The target is a bacterial oxidoreductase of the Gfo/Idh/MocA family.

Target sequence: MKKLRIGLVGAGRMGAFHAETIEKRLSGAELYAVADPVSGAAEKLIHTLGSSAKAYDNPLDMFKDSGVDGVVIASPARTHAENIIRAAQNGKAVFCEKPMAVTIEEADRVIQTVNEYNVPLQVGFNLL

Starting minibinder: QEKVNIYFFFPRPDEEFRALLREMLEDLKKQGIITGEVISEVDFPASPEEGSDRRVFRIRFKVDESKKREFLEEFLEFFVRILRLVRSQ

Computed backbone of the complex, before any changes:
Amino acid sequence: MKKLRIGLVGAGRMGAFHAETIEKRLSGAELYAVADPVSGAAEKLIHTLGSSAKAYDNPLDMFKDSGVDGVVIASPARTHAENIIRAAQNGKAVFCEKPMAVTIEEADRVIQTVNEYNVPLQVGFNLL
Amino acid sequence: QEKVNIYFFFPRPDEEFRALLREMLEDLKKQGIITGEVISEVDFPASPEEGSDRRVFRIRFKVDESKKREFLEEFLEFFVRILRLVRSQ
Repeated sequence: MKKLRIGLVGAGRMGAFHAETIEKRLSGAELYAVADPVSGAAEKLIHTLGSSAKAYDNPLDMFKDSGVDGVVIASPARTHAENIIRAAQNGKAVFCEKPMAVTIEEADRVIQTVNEYNVPLQVGFNLL
Repeated sequence: QEKVNIYFFFPRPDEEFRALLREMLEDLKKQGIITGEVISEVDFPASPEEGSDRRVFRIRFKVDESKKREFLEEFLEFFVRILRLVRSQ
């Protein structure tokens, strides 16, 4: 069965944890791309893992990549709502660390957008 | 000690999704990774004036701290299974 291709937003501590899990521990998925606006951060994580993932500076460019099946958002909380919205607008299923949004207005927009574009949204937790 | 709330916004949830969710929760409980799960389902309207065929699932449980890694792997694996389910439709 073909592996699903995951794009990761955020190459920080939690992003690195997710990247390792996707690349080395999941049987049905692979790390396809990493996006981080900090110059060199995505490339460094990819190199550390020995991964063949693509690097992006701007997550919006990653969301437009037809090779991406779904996205994991592990960037700062203030960026979650926009990243969910833009990913959903490009037809990508979303896994996002909590919180989904930092304001009620943003949460309403996220919910409206995922419903409009008919994509799954899984909102999680941080145990670390 | 870990209040874990997870939320799913799933387009037109059906028995296949519910079965997959039950399977994940049963596996986690069988392995001793989680306890005390509570599932709440709430209709999510497409607009304030319209009914909705989308449902929000809120699941609350405690995670065994000695099994955090296993939980996180299973939780992300569930996301992959949701992806596969949606693409098969």

Every structure and outcome we will discuss comes from a computer model, and none has been tested at the bench.

## Design 1: P45G/R69K

Binder P45 lies in a loop with no lasting target contact. R69, on the binder's second helix, leans against target F17 and R25 and forms a salt bridge with E20.

The predicted stability of the complex is essentially unchanged, so the starting design remains our template. G45 makes no lasting contact either, and K69 touches target F17 and L128. Lysine gives up the salt bridge but also the close approach to positively charged R25, and those effects may cancel.

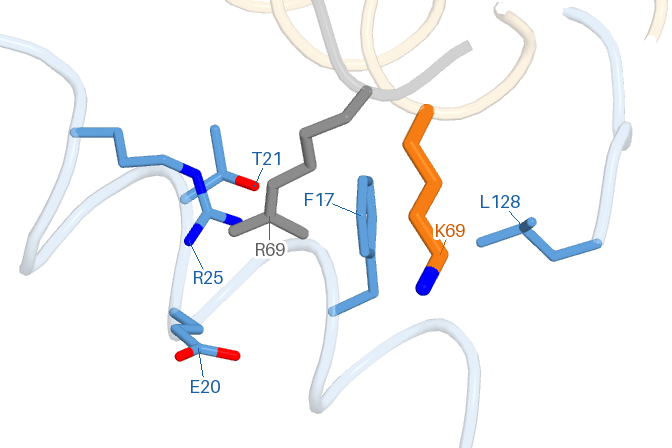
R69K near target F17, E20, R25 and L128, with the old side chain in gray, the new one in orange and target residues in blue. Each close-up shows one of several predicted models, with close polar atoms joined by dashes; the description keeps to bonds found in a majority of the models.

## Design 2: R69K/F75Q

Here R69K comes with an edit further along the helix, where F75 rests against target F95, Q122, G124 and F125.

This pair is predicted to stabilize the complex, and it becomes the template. K69 keeps target F17. Q75 stays against F95, retains a backbone hydrogen bond to Q122 and adds one to the backbone of F125. An amide can satisfy polar groups that a phenyl ring only covers. Since R69K did little alongside P45G, F75Q is the likelier cause, though it is never tested alone.

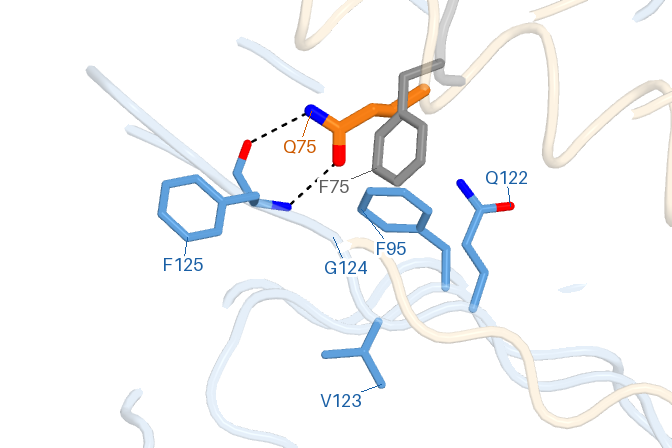
F75Q beside target F95 and the stretch from Q122 to F125.

## Design 3: K3Y/V4L/L72M

On the binder's first strand, K3 grazes target F125 and V4 sits against it. On the second helix, L72 meets target F17, H18 and L128.

We expect about the same binding, and the template stays. Y3 has no lasting contact, L4 reaches target F125 and L127, and M72 spreads across F17 and the loop from F125 to L128. This largely greasy patch seems to accept different hydrophobic shapes without rewarding extra reach.

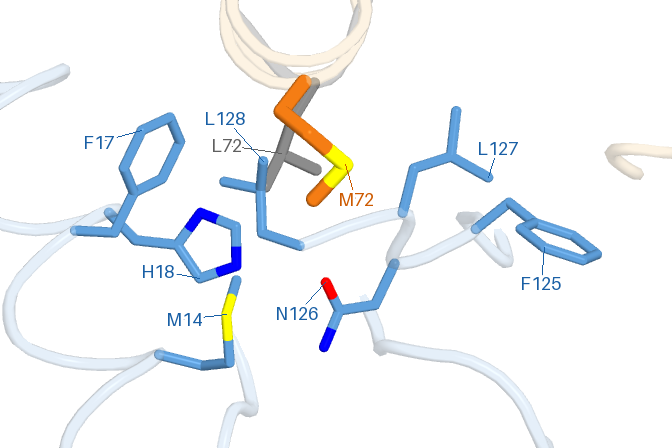
L72M among target F17, H18 and the loop from F125 to L128.

## Design 4: V4I/L83Q/R84A

Binder V4 touches target F125. Near the end of the second helix, L83 contacts target L4 and D69, while R84 lies along M1 and L4 and hydrogen bonds to the backbone of K2 and G28.

The result is expected to be a much weaker binder. I4 touches target F125 and L127, Q83 sits by L4 and A93, and A84 only brushes L4. Position 4 has already tolerated leucine, so suspicion falls on the helix, which loses arginine's hydrogen bonds and puts a polar group against nonpolar neighbors.

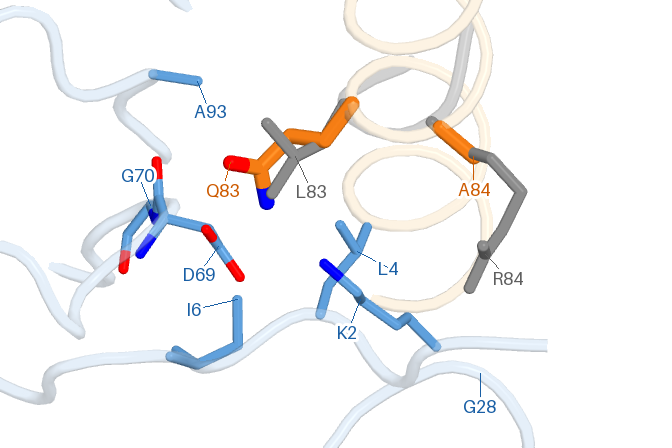
L83Q/R84A near target K2, L4, G28, D69 and A93.

## Design 5: Y7L/K68L

Y7, on the binder's first strand, touches target V123 and pairs with it backbone to backbone. Binder K68 lies against target L127 and L128.

Predicted stability hardly moves, and neither edit is kept. L7 preserves both interactions with V123, while L68 holds on to L127. Strand pairing uses main-chain atoms, which probably explains why the ring is dispensable.

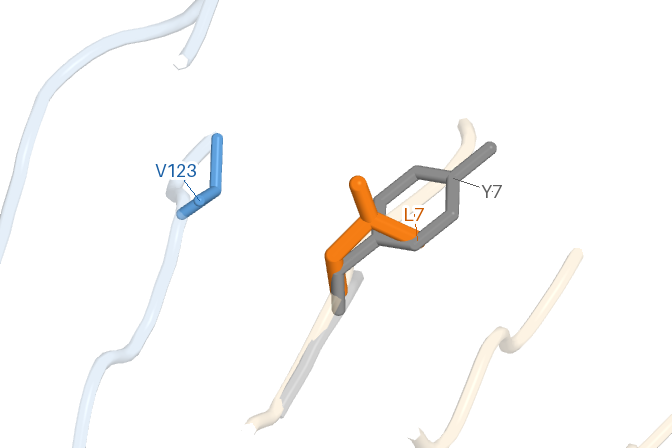
Y7L next to target V123.

## Design 6: R54E/E73Q

R54, on the binder's third strand, touches target N115. Binder E73 lies against target F17 and T21 and makes a salt bridge with R25.

This design is expected to be neither stronger nor weaker than the template, which we retain. E54 loses its hold on the target, and Q73 keeps the same neighbors without the salt bridge. Apparently neither original charge is essential, perhaps because water competes for such groups.

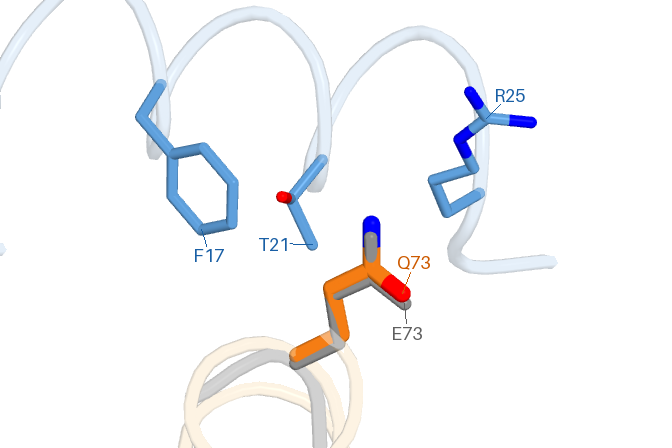
E73Q facing target F17, T21 and R25.

## Design 7: P11K/F79L/R84N

Binder P11, just after the first strand, touches target N118. F79 covers target A93, V94 and F95, and R84 grips the region around M1, L4 and G28.

Together these edits are predicted to destabilize the complex severely. K11 hydrogen bonds to the backbone of target N115, L79 keeps only F95 from its old patch while gaining a backbone bond to Q122, and N84 scarcely reaches L4. Any of the three could be responsible, but replacing R84 has now accompanied a large loss twice.

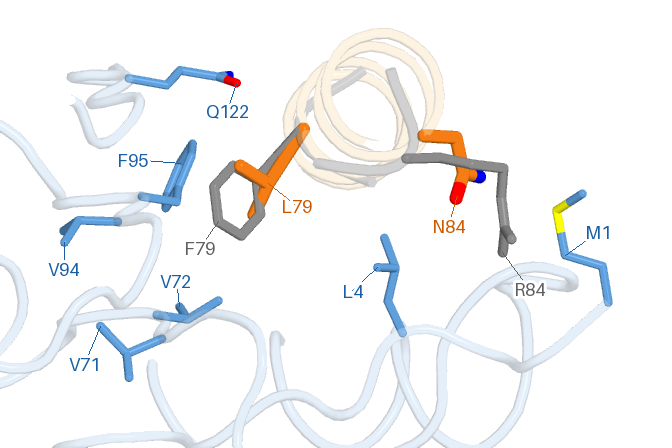
F79L/R84N near target M1, L4, V94, F95 and Q122.

## Design 8: F8Y/S52V/R54Y

On the binder's first strand, F8 rests on target Q122. S52 is a loop residue without a lasting contact, and R54 touches target N115.

The model expects a stronger binder, so all three edits enter the template. Y8 stays on Q122, and V52 just brushes N115. Y54 lies against target V114 and N115 and hydrogen bonds to the backbone of V119. A ring tipped with a hydroxyl plausibly suits this mixed surface, though the credit belongs to the set.

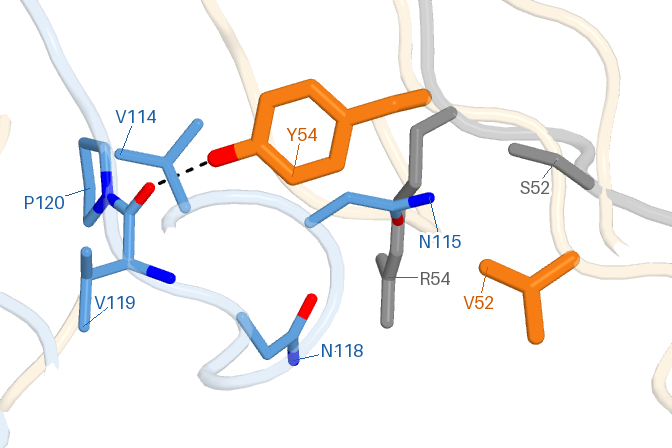
R54Y/S52V near target V114, N115 and V119.

## Design 9: N5Y/P11Y

Binder N5 makes glancing contact with target V123 and F125, and P11 nestles against N118 and P120.

Predicted binding is weaker, and we discard the pair. Y5 only skims F125, Y11 has no lasting contact, and binder I6 slips away from target G124 and F125. Proline's compact, rigid ring may be what keeps this binder loop seated.

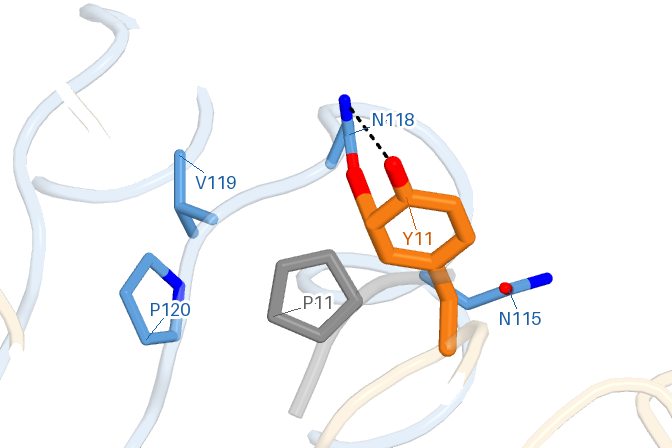
P11Y near target N118, V119 and P120.

## Design 10: Y54W/R87K

Y54 has its ring against target V114 and N115, plus the hydrogen bond to V119. At the binder's far end, R87 forms a salt bridge with target D69, close to positively charged K2.

The complex is predicted to be about as stable as before, so the template holds. W54 trades V114 and the hydrogen bond for contact with target I111, while K87 keeps the bridge and touches L4. Another aromatic and another positive charge both appear to serve.

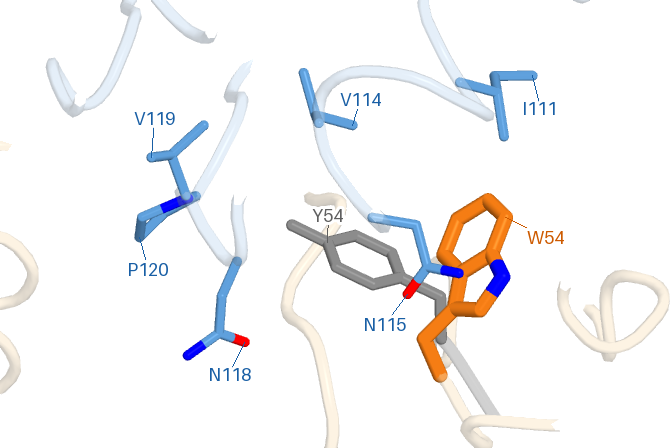
Y54W near target I111, V114, N115 and V119.

## Design 11: Q31R/D43N

Q31 is on the binder's first helix and D43 on its second strand. Neither has a lasting contact with the target.

These edits are predicted to stabilize the complex, and we carry both forward. The new residues stay off the interface too, so their own contacts cannot explain the gain. Elsewhere, binder F9 reaches target V114, and binder R12 hydrogen bonds to the side chain and backbone of N115. The effect may be indirect, through the binder's shape or its more positive charge.

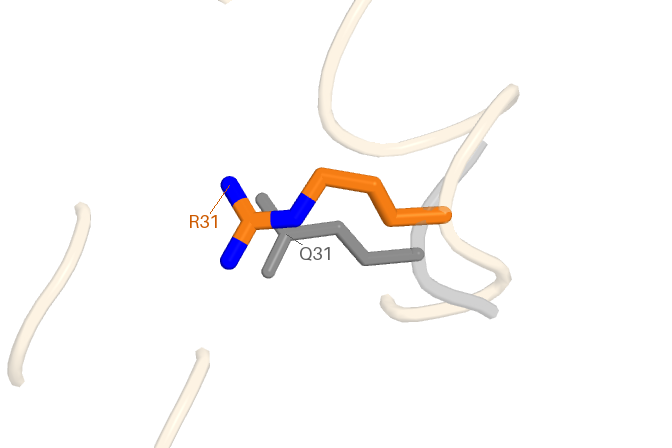
Q31R, with no target residue close enough to be drawn.

## Design 12: F79H/V86R

Both positions are on the binder's second helix, with F79 over target A93, V94 and F95, and V86 against P120.

A far weaker binder is expected. Yet H79 keeps those neighbors and hydrogen bonds to the backbone of target V71, and R86 touches V119 and P120 while bonding to the backbone of G91 and N118. Burying polar groups means stripping off their water, and the new bonds may not repay that cost.

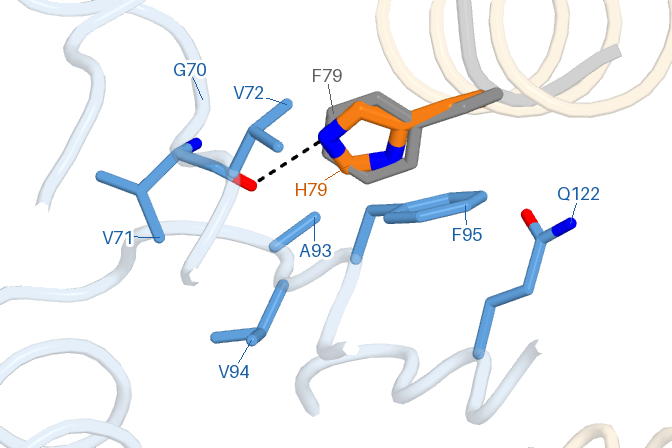
F79H beside target V71, A93, V94 and F95.

## Design 13: F9L/R12T

Binder F9 fits among target M100, I111, V114 and L121, and pairs with the backbone of L121. In the loop that follows, R12 hydrogen bonds to target N115 and N118.

The prediction is a sharply destabilized complex. L9 keeps the strand pairing and contact with I111 and L121 but lets go of M100 and V114, and T12 makes no lasting contact. An underfilled hydrophobic pocket and lost hydrogen bonds could both contribute.

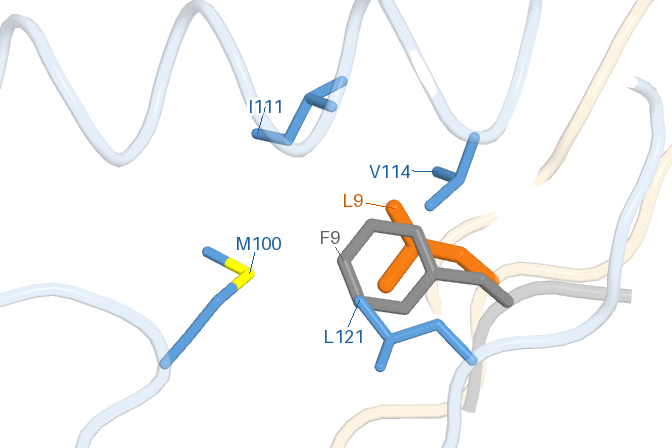
F9L among target M100, I111, V114 and L121.

## Design 14: P11L/E73Y

We return to binder P11, against target N118 and P120, and binder E73, which touches T21 and forms a salt bridge with R25.

This combination is expected to be a weaker binder. L11 retains only P120, while Y73 lies along F17, T21 and R25, with a hydrogen bond replacing the bridge. Binder Y7 also loses its backbone pairing with target V123. The bridge seemed expendable in design 6, whereas every design replacing P11 has lost ground, making the proline edit the likelier cause.

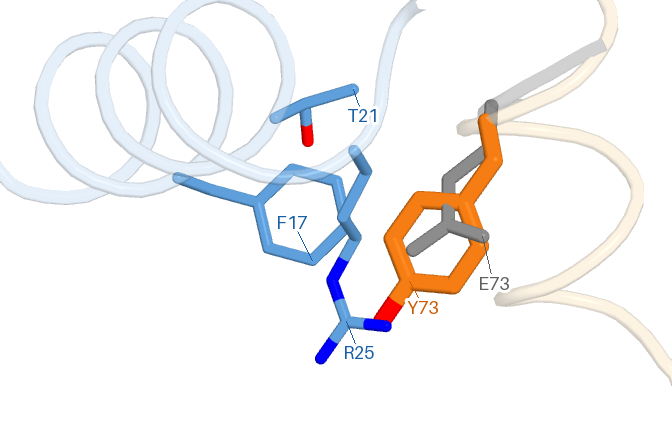
E73Y facing target F17, T21 and R25.

## Design 15: Y7G/Y54S

Binder Y7 pairs with the backbone of target V123, and in the current template Y54 rests on target N115.

The complex is predicted to be greatly destabilized. G7 loses the pairing and barely reaches V123, although S54 hydrogen bonds to N115. Leucine worked at position 7, so glycine's flexibility probably undermines the strand. Losing the ring at 54 may add to the damage.

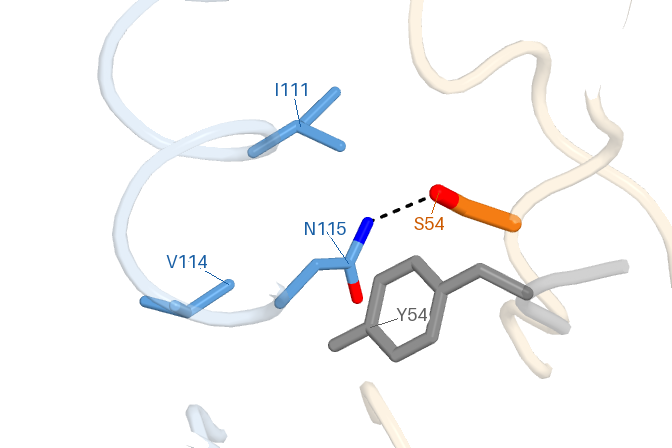
Y54S near target I111, V114 and N115.

## Design 16: R12L/L72A

Binder R12 hydrogen bonds to target N115 and N118, while L72 sits among target F17, H18, F125 and L128.

We expect weaker binding from this one. L12 has no lasting contact, and A72 reaches only F17 and F125. Methionine was tolerated at 72, so alanine may simply be too small, but we cannot separate that from the loss of arginine's bonds.

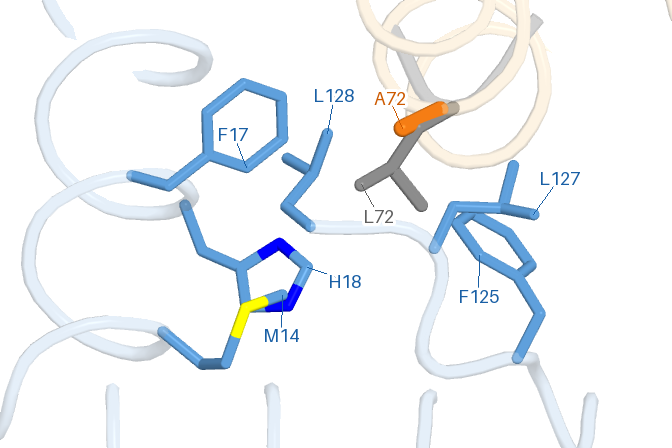
L72A among target F17, H18, F125 and L128.

## Design 17: I6T/E77F/R87K

On the binder's first strand, I6 lies against target F125. On the second helix, E77 grazes target L26 and S27, and R87 forms its salt bridge with D69.

The model predicts strong destabilization. T6 barely meets V123 and F125, F77 settles against R25 and L26, and K87 keeps the bridge. Binder R12 also loses its bonds to N115. R87K appeared harmless in design 10, which points toward lost hydrophobic contact at 6, the bulky ring at 77, or both.

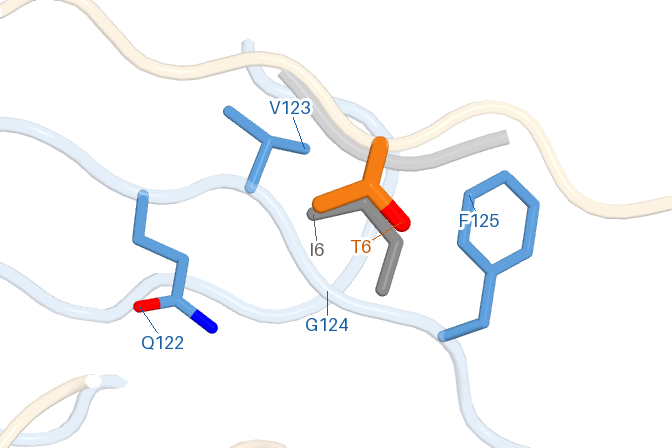
I6T near target V123, G124 and F125.

## What this target wants

The best design overall is design 11, which carries F8Y/Q31R/D43N/S52V/R54Y/R69K/F75Q. It is expected to be a much stronger binder than the starting design, and the model is confident in its interface.

Final sequence: QEKVNIYYFFPRPDEEFRALLREMLEDLKKRGIITGEVISEVNFPASPEEGVDYRVFRIRFKVDESKKKEFLEEQLEFFVRILRLVRSQ

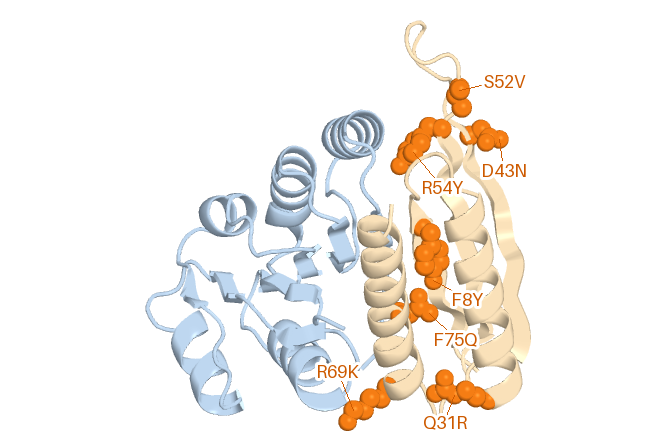
The final complex, with the target in pale blue, the binder in pale orange and side chains that differ from the start as orange spheres.

Because edits came in groups, our lessons about single positions are inferences. The predictions favor a binder strand that pairs with target L121 and V123, with hydrophobic I6 against target F125, tyrosine or leucine at 7, and a full-sized ring at 9. Beyond the strand, they favor keeping binder P11 and R12, with an aromatic at 54 beside target N115.

Along the second helix, they favor leucine or methionine at 72, glutamine at 75 where the target offers hydrogen bonds, and nonpolar F79, L83 and V86. Binder R84 appears to anchor the end against the target's backbone, while either arginine or lysine at 87 can meet target D69.

The predictions argue against glycine in the pairing strand, shrinking the hydrophobic anchors, shortening R12 or R84, and placing polar groups on the helix's nonpolar patch, even when they form new hydrogen bonds.